Antibody Fv variants against an Aliamphritea hemerythrin family protein

Target sequence: MEKTSDLIWQDTQHQELFRLIDKIKEDGVEADIFVRLYDYAEHHFSLEEAYMRESGYPDIESHIAAHNKFRQELTNMVTQHHDYDEVLRESLATFLSEWLKRHIWGVDKQFEAYILSSDIK

Starting heavy and light chains, each numbered sequentially: VH: EVQLVESGGGLVQPGGSLRLSCAASGFTLRYFFIHWVRQAPGKGLEWVARILAKFRITNYADSVKGRFTISADTSKNTAYLQMNSLRAEDTAVYYCARSLSPYGSGYFAYWGQGTLVTVSS VL: DIQMTQSPSSLSASVGDRVTITCRASQDIDSWLAWYQQKPGKAPKLLIYSAFILQSGVPSRFSGSGSGTDFTLTISSLQPEDFATYYCQQSFETPWTFGQGTKVEIK

Structure prediction before any mutation:
Amino acid sequence: MEKTSDLIWQDTQHQELFRLIDKIKEDGVEADIFVRLYDYAEHHFSLEEAYMRESGYPDIESHIAAHNKFRQELTNMVTQHHDYDEVLRESLATFLSEWLKRHIWGVDKQFEAYILSSDIK
Amino acid sequence: EVQLVESGGGLVQPGGSLRLSCAASGFTLRYFFIHWVRQAPGKGLEWVARILAKFRITNYADSVKGRFTISADTSKNTAYLQMNSLRAEDTAVYYCARSLSPYGSGYFAYWGQGTLVTVSS
Amino acid sequence: DIQMTQSPSSLSASVGDRVTITCRASQDIDSWLAWYQQKPGKAPKLLIYSAFILQSGVPSRFSGSGSGTDFTLTISSLQPEDFATYYCQQSFETPWTFGQGTKVEIK
Repeated sequence: MEKTSDLIWQDTQHQELFRLIDKIKEDGVEADIFVRLYDYAEHHFSLEEAYMRESGYPDIESHIAAHNKFRQELTNMVTQHHDYDEVLRESLATFLSEWLKRHIWGVDKQFEAYILSSDIK
Repeated sequence: EVQLVESGGGLVQPGGSLRLSCAASGFTLRYFFIHWVRQAPGKGLEWVARILAKFRITNYADSVKGRFTISADTSKNTAYLQMNSLRAEDTAVYYCARSLSPYGSGYFAYWGQGTLVTVSS
Repeated sequence: DIQMTQSPSSLSASVGDRVTITCRASQDIDSWLAWYQQKPGKAPKLLIYSAFILQSGVPSRFSGSGSGTDFTLTISSLQPEDFATYYCQQSFETPWTFGQGTKVEIK
């Protein structure tokens, strides 16, 4: 996948998230892969939020709100579906792909730009 | 209010069996990892097992694999730890703990009070 | 299995002191680390997760730092209620493992 951020840790974590989303699409993959994806997404968000606090990012509240909306939508989708089956896997993969792309090329880009501009004093 | 209440501890002879219960309230157990973590007298913490009932995911520490079985009855909002072939080194306070978020596996955010298991002749 | 080693095993400090406790993982665990506080006769309490993030209701005098293999829990101004044993725990891969604990005594 092409580079998503000039912040190496952020790009690395985005790449891993897409890798895990692709694995959810594969037949025969167990629900453990969703748990790994969920854990990794929470880890990614926690690091972004911590870095935003440390750097004084002014739009941190709107970024956290986006992460919280993701958490809620993902949890609701999985909770409302009875089994880990193909219907759920396809729904998860579609939701996660679309959400992550919009997040990366939207609010994450705004944060990246802030960090890069603050290094230019 | 999130609560976890362990029961079923007691004195048992080596080679014996015991079943621990973890009654949950204030949340739906089916959607969270429930863990068993034990602490031998005067010692540190040791993770034992986990279950996510929604997806029927279970994992065990090597020290108990083949002897202990974790299960859940979602209709009773209760998790269980069946302990067979007990040994002196299994003597500990057994805590049940819940993960931080639904479907997330990592961090033990809520704990019960613990129940003492003593394995002795 | 990932081994977690805490230092020191125990310490004594006065109210108001800055206290630091370290935790070392036997392999790179990124920031998959939690800190717990346990008082005698009580269950552990989650203080910090993801190495840095304070759990809800935890006083701001507690902070966490580090990534990779070396992590630190800091209490910026020790209070009488902070007398406890502190444990680190890696959440990188099963089996989840804990450090051996650090006992903090107030003098």

All structures and effects here are computed predictions, and none has been confirmed by experiment.

Variant 1. Swapping heavy isoleucine 57 to histidine, heavy glycine 104 to alanine and light aspartate 30 to serine is predicted to be damaging. Heavy His57 gains a hydrogen bond to target Asp32 but loses Ala31, heavy Ala104 leans on target Tyr38, and light position 30 stays peripheral. These contacts do not clearly explain the decline. The starting design remains the current lead.

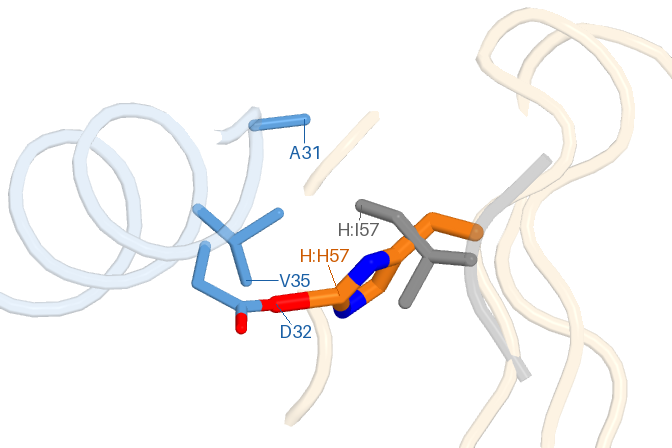
Heavy isoleucine 57 (old, gray) to histidine (new, orange), beside target Ala31, Asp32 and Val35 (blue). Only one of the repeated predictions is pictured each time, with dashes for its possible hydrogen bonds; the discussion ignores those that don't recur across predictions.

Variant 2. Heavy phenylalanine 55 and tyrosine 103 both go to threonine, and light tryptophan 32 to asparagine. The combination is predicted to be severely damaging, with no reliable placement on the target. The heavy rings had shared target Phe34 and Val78, while the light ring covered Asp39, Tyr40 and His43. Removing all three probably costs too much buried surface.

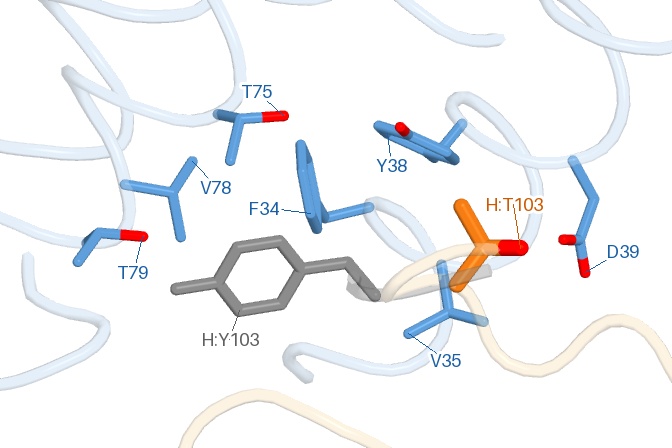
Heavy tyrosine 103 to threonine, overlaid on the earlier pose near target Phe34, Tyr38, Val78 and Thr79.

Variant 3. Heavy glycine 104 to arginine, in CDR-H3, is predicted to be advantageous. Glycine only grazed target Tyr38 and Asp39, whereas arginine lies against Tyr38 and Glu42 and forms a salt bridge with Asp39. A long, positive side chain appears to suit this acidic patch, although heavy Ser105 gives up a hydrogen bond to it. This becomes the current lead.

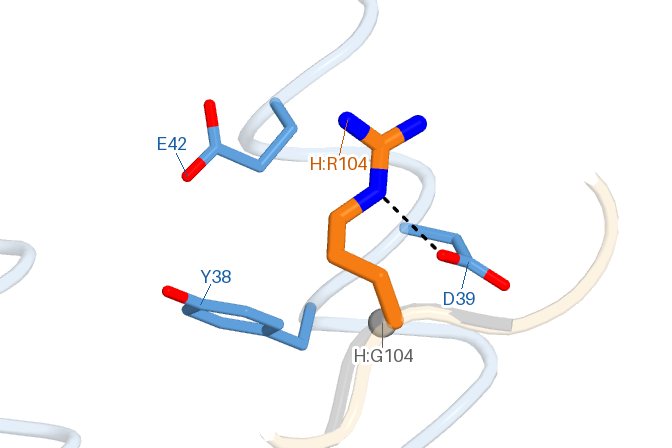
Heavy glycine 104 to arginine, with target Tyr38, Asp39 and Glu42.

Variant 4. Heavy tyrosine 103 to phenylalanine is predicted to be tolerated, with little net change. The ring keeps target Tyr38 and Val78 but loses Phe34, Thr75 and the hydrogen bond to Thr79, so the hydroxyl seems dispensable. The current lead stays.

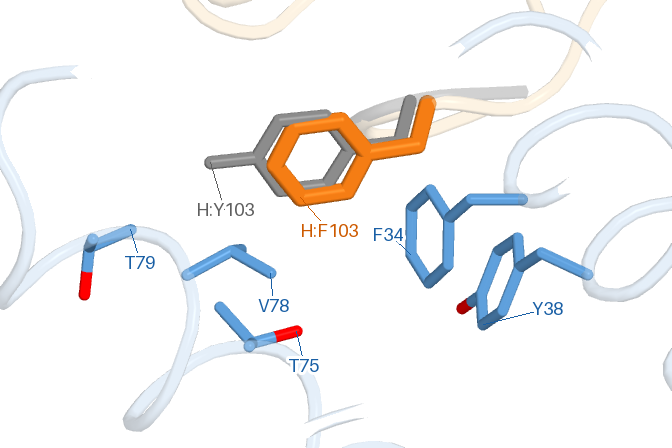
Heavy tyrosine 103 to phenylalanine, with target Phe34, Tyr38, Thr75, Val78 and Thr79.

Variant 5. Together, heavy phenylalanine 55 to tyrosine and light serine 50 to threonine are predicted to be strongly damaging. Heavy Tyr55 leaves a largely nonpolar cluster of target Ala31, Phe34, Tyr84 and Leu88 for Val35 and a hydrogen bond to the Val78 backbone. Light Thr50 newly meets target Leu47. The lost packing may matter, but either swap could be responsible, and neither is kept.

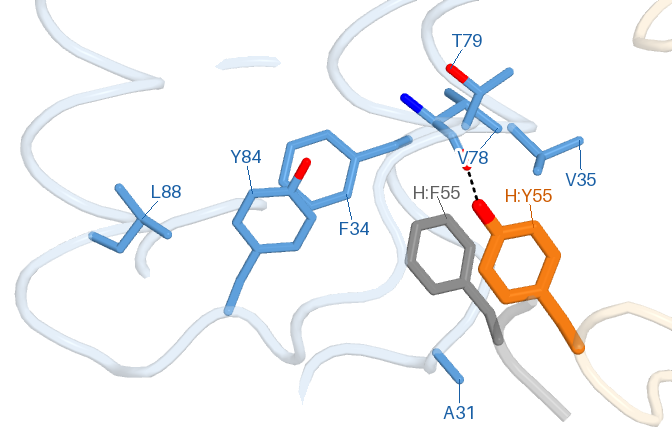
Heavy phenylalanine 55 to tyrosine, among target Ala31, Phe34, Val35, Val78, Tyr84 and Leu88.

Variant 6. Heavy tyrosine 103 to tryptophan, heavy arginine 104 to tyrosine and light serine 50 to leucine are jointly predicted to be severely damaging. No dependable pose emerges. Removing the charge that paired with target Asp39 while enlarging a neighboring ring is a plausible cause.

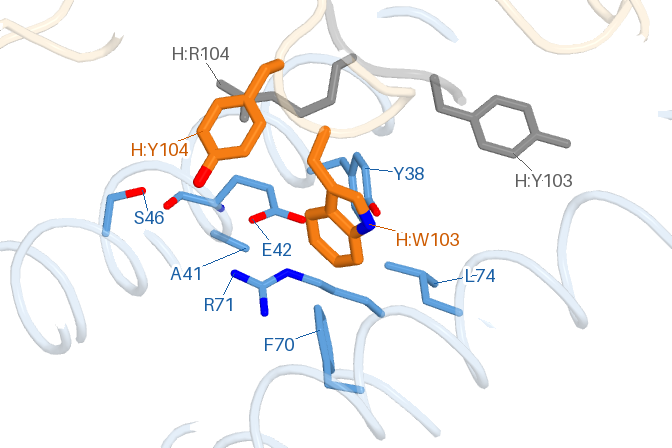
Heavy tyrosine 103 to tryptophan and arginine 104 to tyrosine, overlaid on the earlier pose near target Tyr38, Glu42 and Leu74.

Variant 7. Heavy phenylalanine 33 to leucine with heavy tyrosine 103 to glutamate is predicted to be tolerated, roughly matching the current lead without replacing it. Heavy Leu33 loses target Val35, Glu103 sits near the like-charged target Glu42, and heavy Arg104 loses its salt bridge. A new bridge from heavy Arg50 to target Asp32 may compensate.

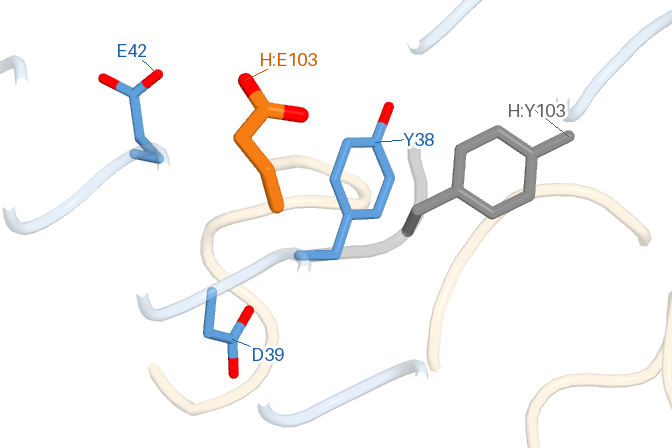
Heavy tyrosine 103 to glutamate, with the old binder overlaid on the new pose, near target Tyr38, Asp39 and Glu42.

Variant 8. Heavy lysine 54 to phenylalanine and light tryptophan 32 to phenylalanine are predicted to be advantageous as a pair. In CDR-H2, lysine's hydrogen bonds to the target backbone at Val78, His81 and His82 give way to ring packing against Val78, Asp83, Tyr84 and Leu88. This loop and its flanking helices may favor nonpolar cover. Light Phe32 keeps target Tyr40 and His43, and heavy Arg30 gains a salt bridge to target Asp83. Both swaps enter the current lead.

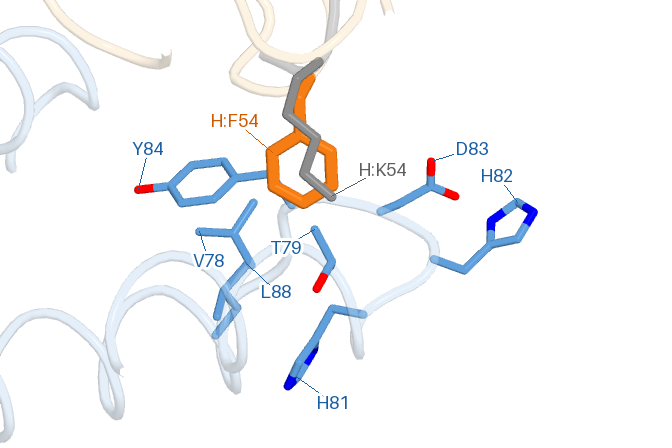
Heavy lysine 54 to phenylalanine, with target Val78, His81, His82, Asp83, Tyr84 and Leu88.

Variant 9. Three heavy swaps, phenylalanine 55 to tyrosine, proline 102 to isoleucine and tyrosine 103 to phenylalanine, are predicted to be advantageous. Heavy Tyr55 retains target Ala31 and Tyr84, adds Val35 and hydrogen-bonds to Tyr38. Heavy Ile102 reaches target Thr75, where proline had only brushed Tyr38. Heavy Phe103 adds target Glu42, Arg71 and a backbone hydrogen bond with Asp39. Two of these swaps brought no gain in variants 4 and 5, suggesting that their neighbors matter. All three join the current lead.

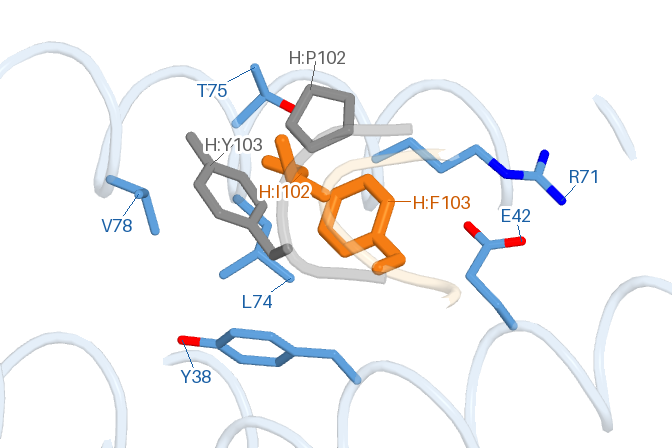
Heavy tyrosine 103 to phenylalanine and proline 102 to isoleucine, with target Tyr38, Glu42, Arg71, Leu74 and Thr75.

Variant 10. Heavy arginine 30 to tyrosine, heavy isoleucine 57 to lysine and light isoleucine 53 to histidine are predicted to be severely damaging, leaving the pose uncertain. Heavy Arg30 had hydrogen-bonded to target His82, heavy Ile57 had rested on target Ala31 and Asp32, and light Ile53 had hardly engaged. The heavy swaps are therefore the likelier causes.

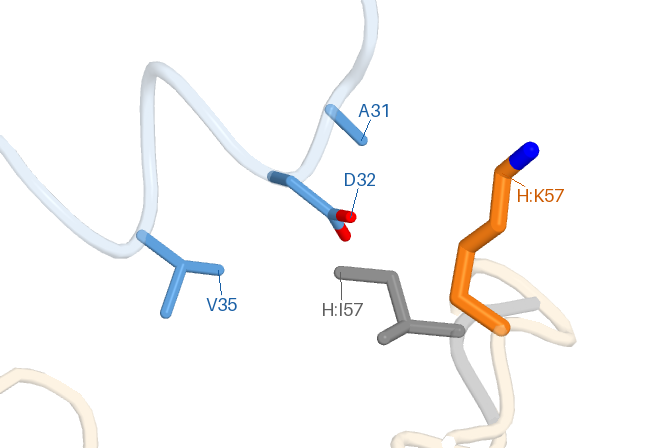
Heavy isoleucine 57 to lysine, overlaid on the earlier pose near target Ala31, Asp32 and Val35.

Variant 11. Pairing heavy phenylalanine 103 to tryptophan with light isoleucine 53 to aspartate is predicted to be strongly damaging. Heavy Trp103 gains target Thr75 but loses Arg71 and the backbone bond with Asp39, and heavy Arg104 loses its salt bridge. The larger ring may displace the loop, though light Asp53, still marginal at target Ser46, could contribute.

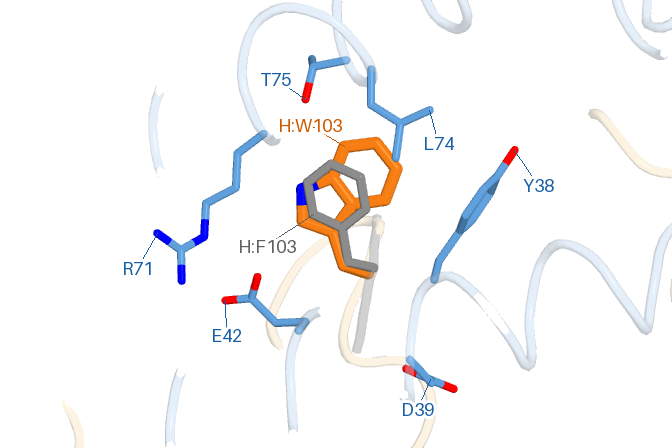
Heavy phenylalanine 103 to tryptophan, with target Tyr38, Asp39, Glu42, Arg71, Leu74 and Thr75.

Variant 12. Changing heavy arginine 30 and heavy isoleucine 57 both to glutamine is predicted to be damaging. Heavy Gln30 loses the hydrogen bond to target His82, perhaps for lack of reach, and heavy Gln57 keeps target Ala31 but not Asp32.

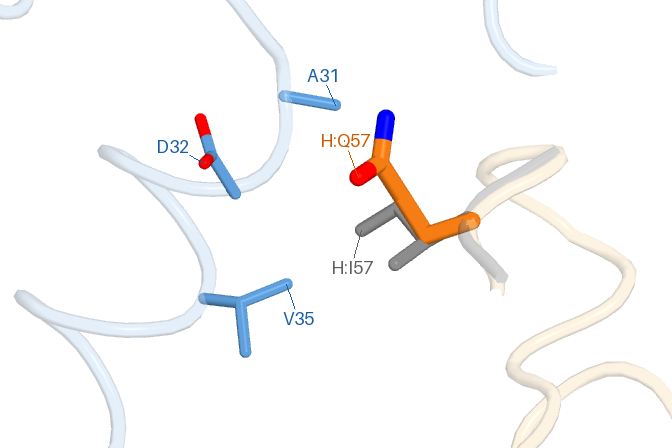
Heavy isoleucine 57 to glutamine, beside target Ala31, Asp32 and Val35.

Variant 13. Heavy arginine 104 to tyrosine plus light phenylalanine 52 to tyrosine is predicted to be strongly damaging. Heavy Tyr104 touches target Asp39 and Glu42 but cannot form a salt bridge, which again points to the value of positive charge here. Light Tyr52 keeps target Leu47 and loses Ala50, so it may share the cost.

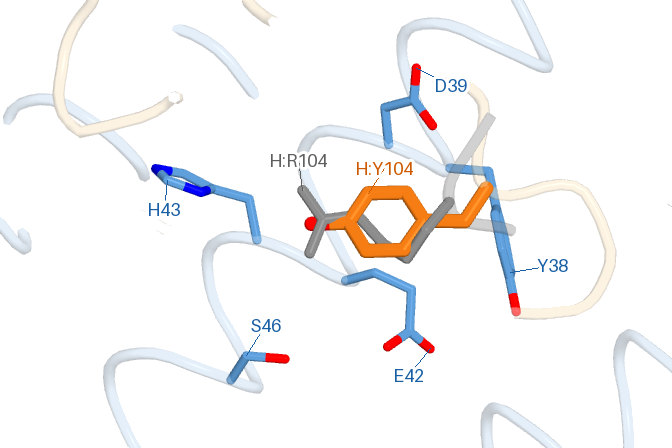
Heavy arginine 104 to tyrosine, with target Tyr38, Asp39, Glu42, His43 and Ser46.

Variant 14. Heavy tyrosine 55 to phenylalanine and light phenylalanine 32 to tyrosine are predicted to be damaging together. Without the hydroxyl, heavy Phe55 loses its hydrogen bond and packing with target Tyr38, while light Tyr32 keeps target His43 but loses Tyr40. Either loss could account for the decline.

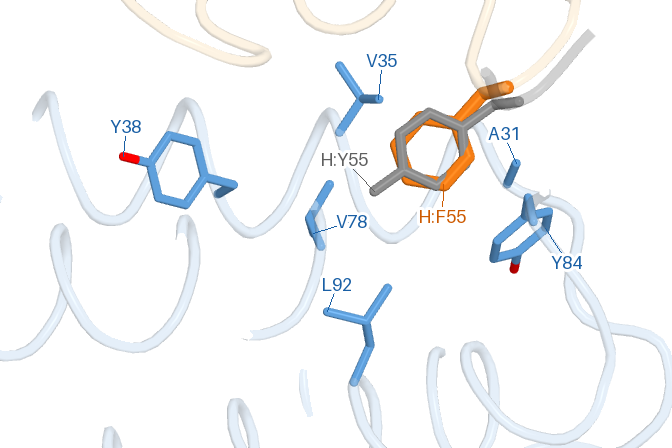
Heavy tyrosine 55 to phenylalanine, with target Ala31, Val35, Tyr38 and Tyr84.

Variant 15. Heavy tyrosine 31 to aspartate with heavy isoleucine 102 to leucine is predicted to be strongly damaging. Heavy Tyr31 had covered target Val78 and Thr79 and hydrogen-bonded to the backbone of Thr79 and His81; the short aspartate scarcely reaches Thr79. Heavy Leu102 still meets target Thr75, making the lost ring the likelier explanation.

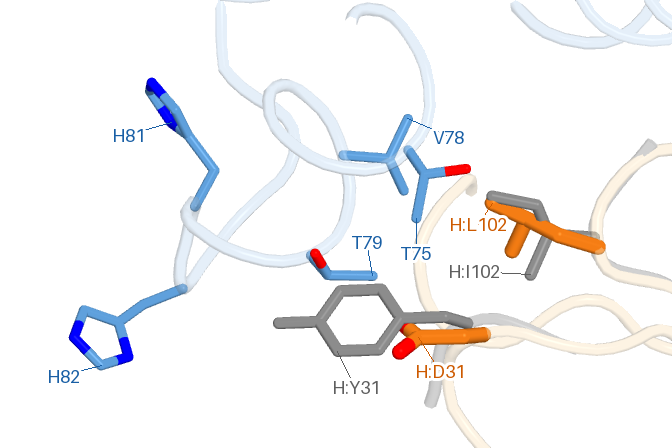
Heavy tyrosine 31 to aspartate and isoleucine 102 to leucine, with target Thr75, Val78, Thr79, His81 and His82.

Variant 9 is the best overall, carrying the swaps from variants 3, 8 and 9. Its interface is confidently modelled and predicted to be far better than the starting one.

Final sequences: VH: EVQLVESGGGLVQPGGSLRLSCAASGFTLRYFFIHWVRQAPGKGLEWVARILAFYRITNYADSVKGRFTISADTSKNTAYLQMNSLRAEDTAVYYCARSLSIFRSGYFAYWGQGTLVTVSS VL: DIQMTQSPSSLSASVGDRVTITCRASQDIDSFLAWYQQKPGKAPKLLIYSAFILQSGVPSRFSGSGSGTDFTLTISSLQPEDFATYYCQQSFETPWTFGQGTKVEIK

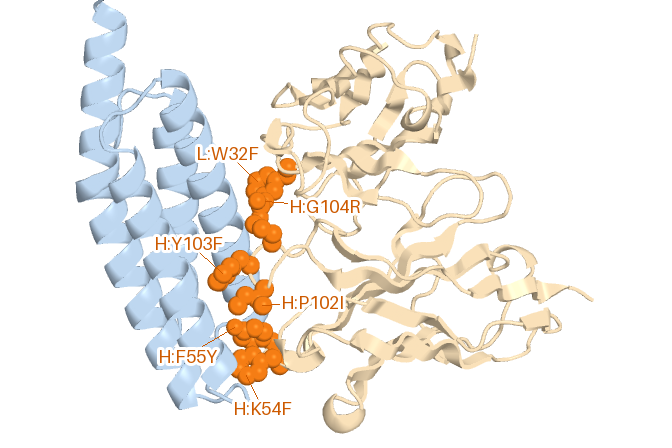
The final complex, with the target pale blue, the binder pale orange and changed side chains as orange spheres.

The predictions favor a largely aromatic interface with a well-placed positive charge. Heavy Arg104, facing target Asp39 and Glu42, is the only gain isolated by a single swap. The remaining preferences are inferred from combinations. Heavy Tyr31 and Phe54 cover target Val78 and the loop after it, where heavy Arg30 bonds to target His82. Heavy Tyr55 and Phe103 both engage target Tyr38, and nonpolar heavy Ile57 and Ile102 meet target Ala31 and Thr75, respectively. Light Phe32 and Phe52 cover the target helix from Tyr40 to Ala50.

The predictions disfavor combinations that strip several rings, put tryptophan at heavy 103 or tyrosine at heavy 104, shorten heavy Tyr31, or make heavy 57 polar.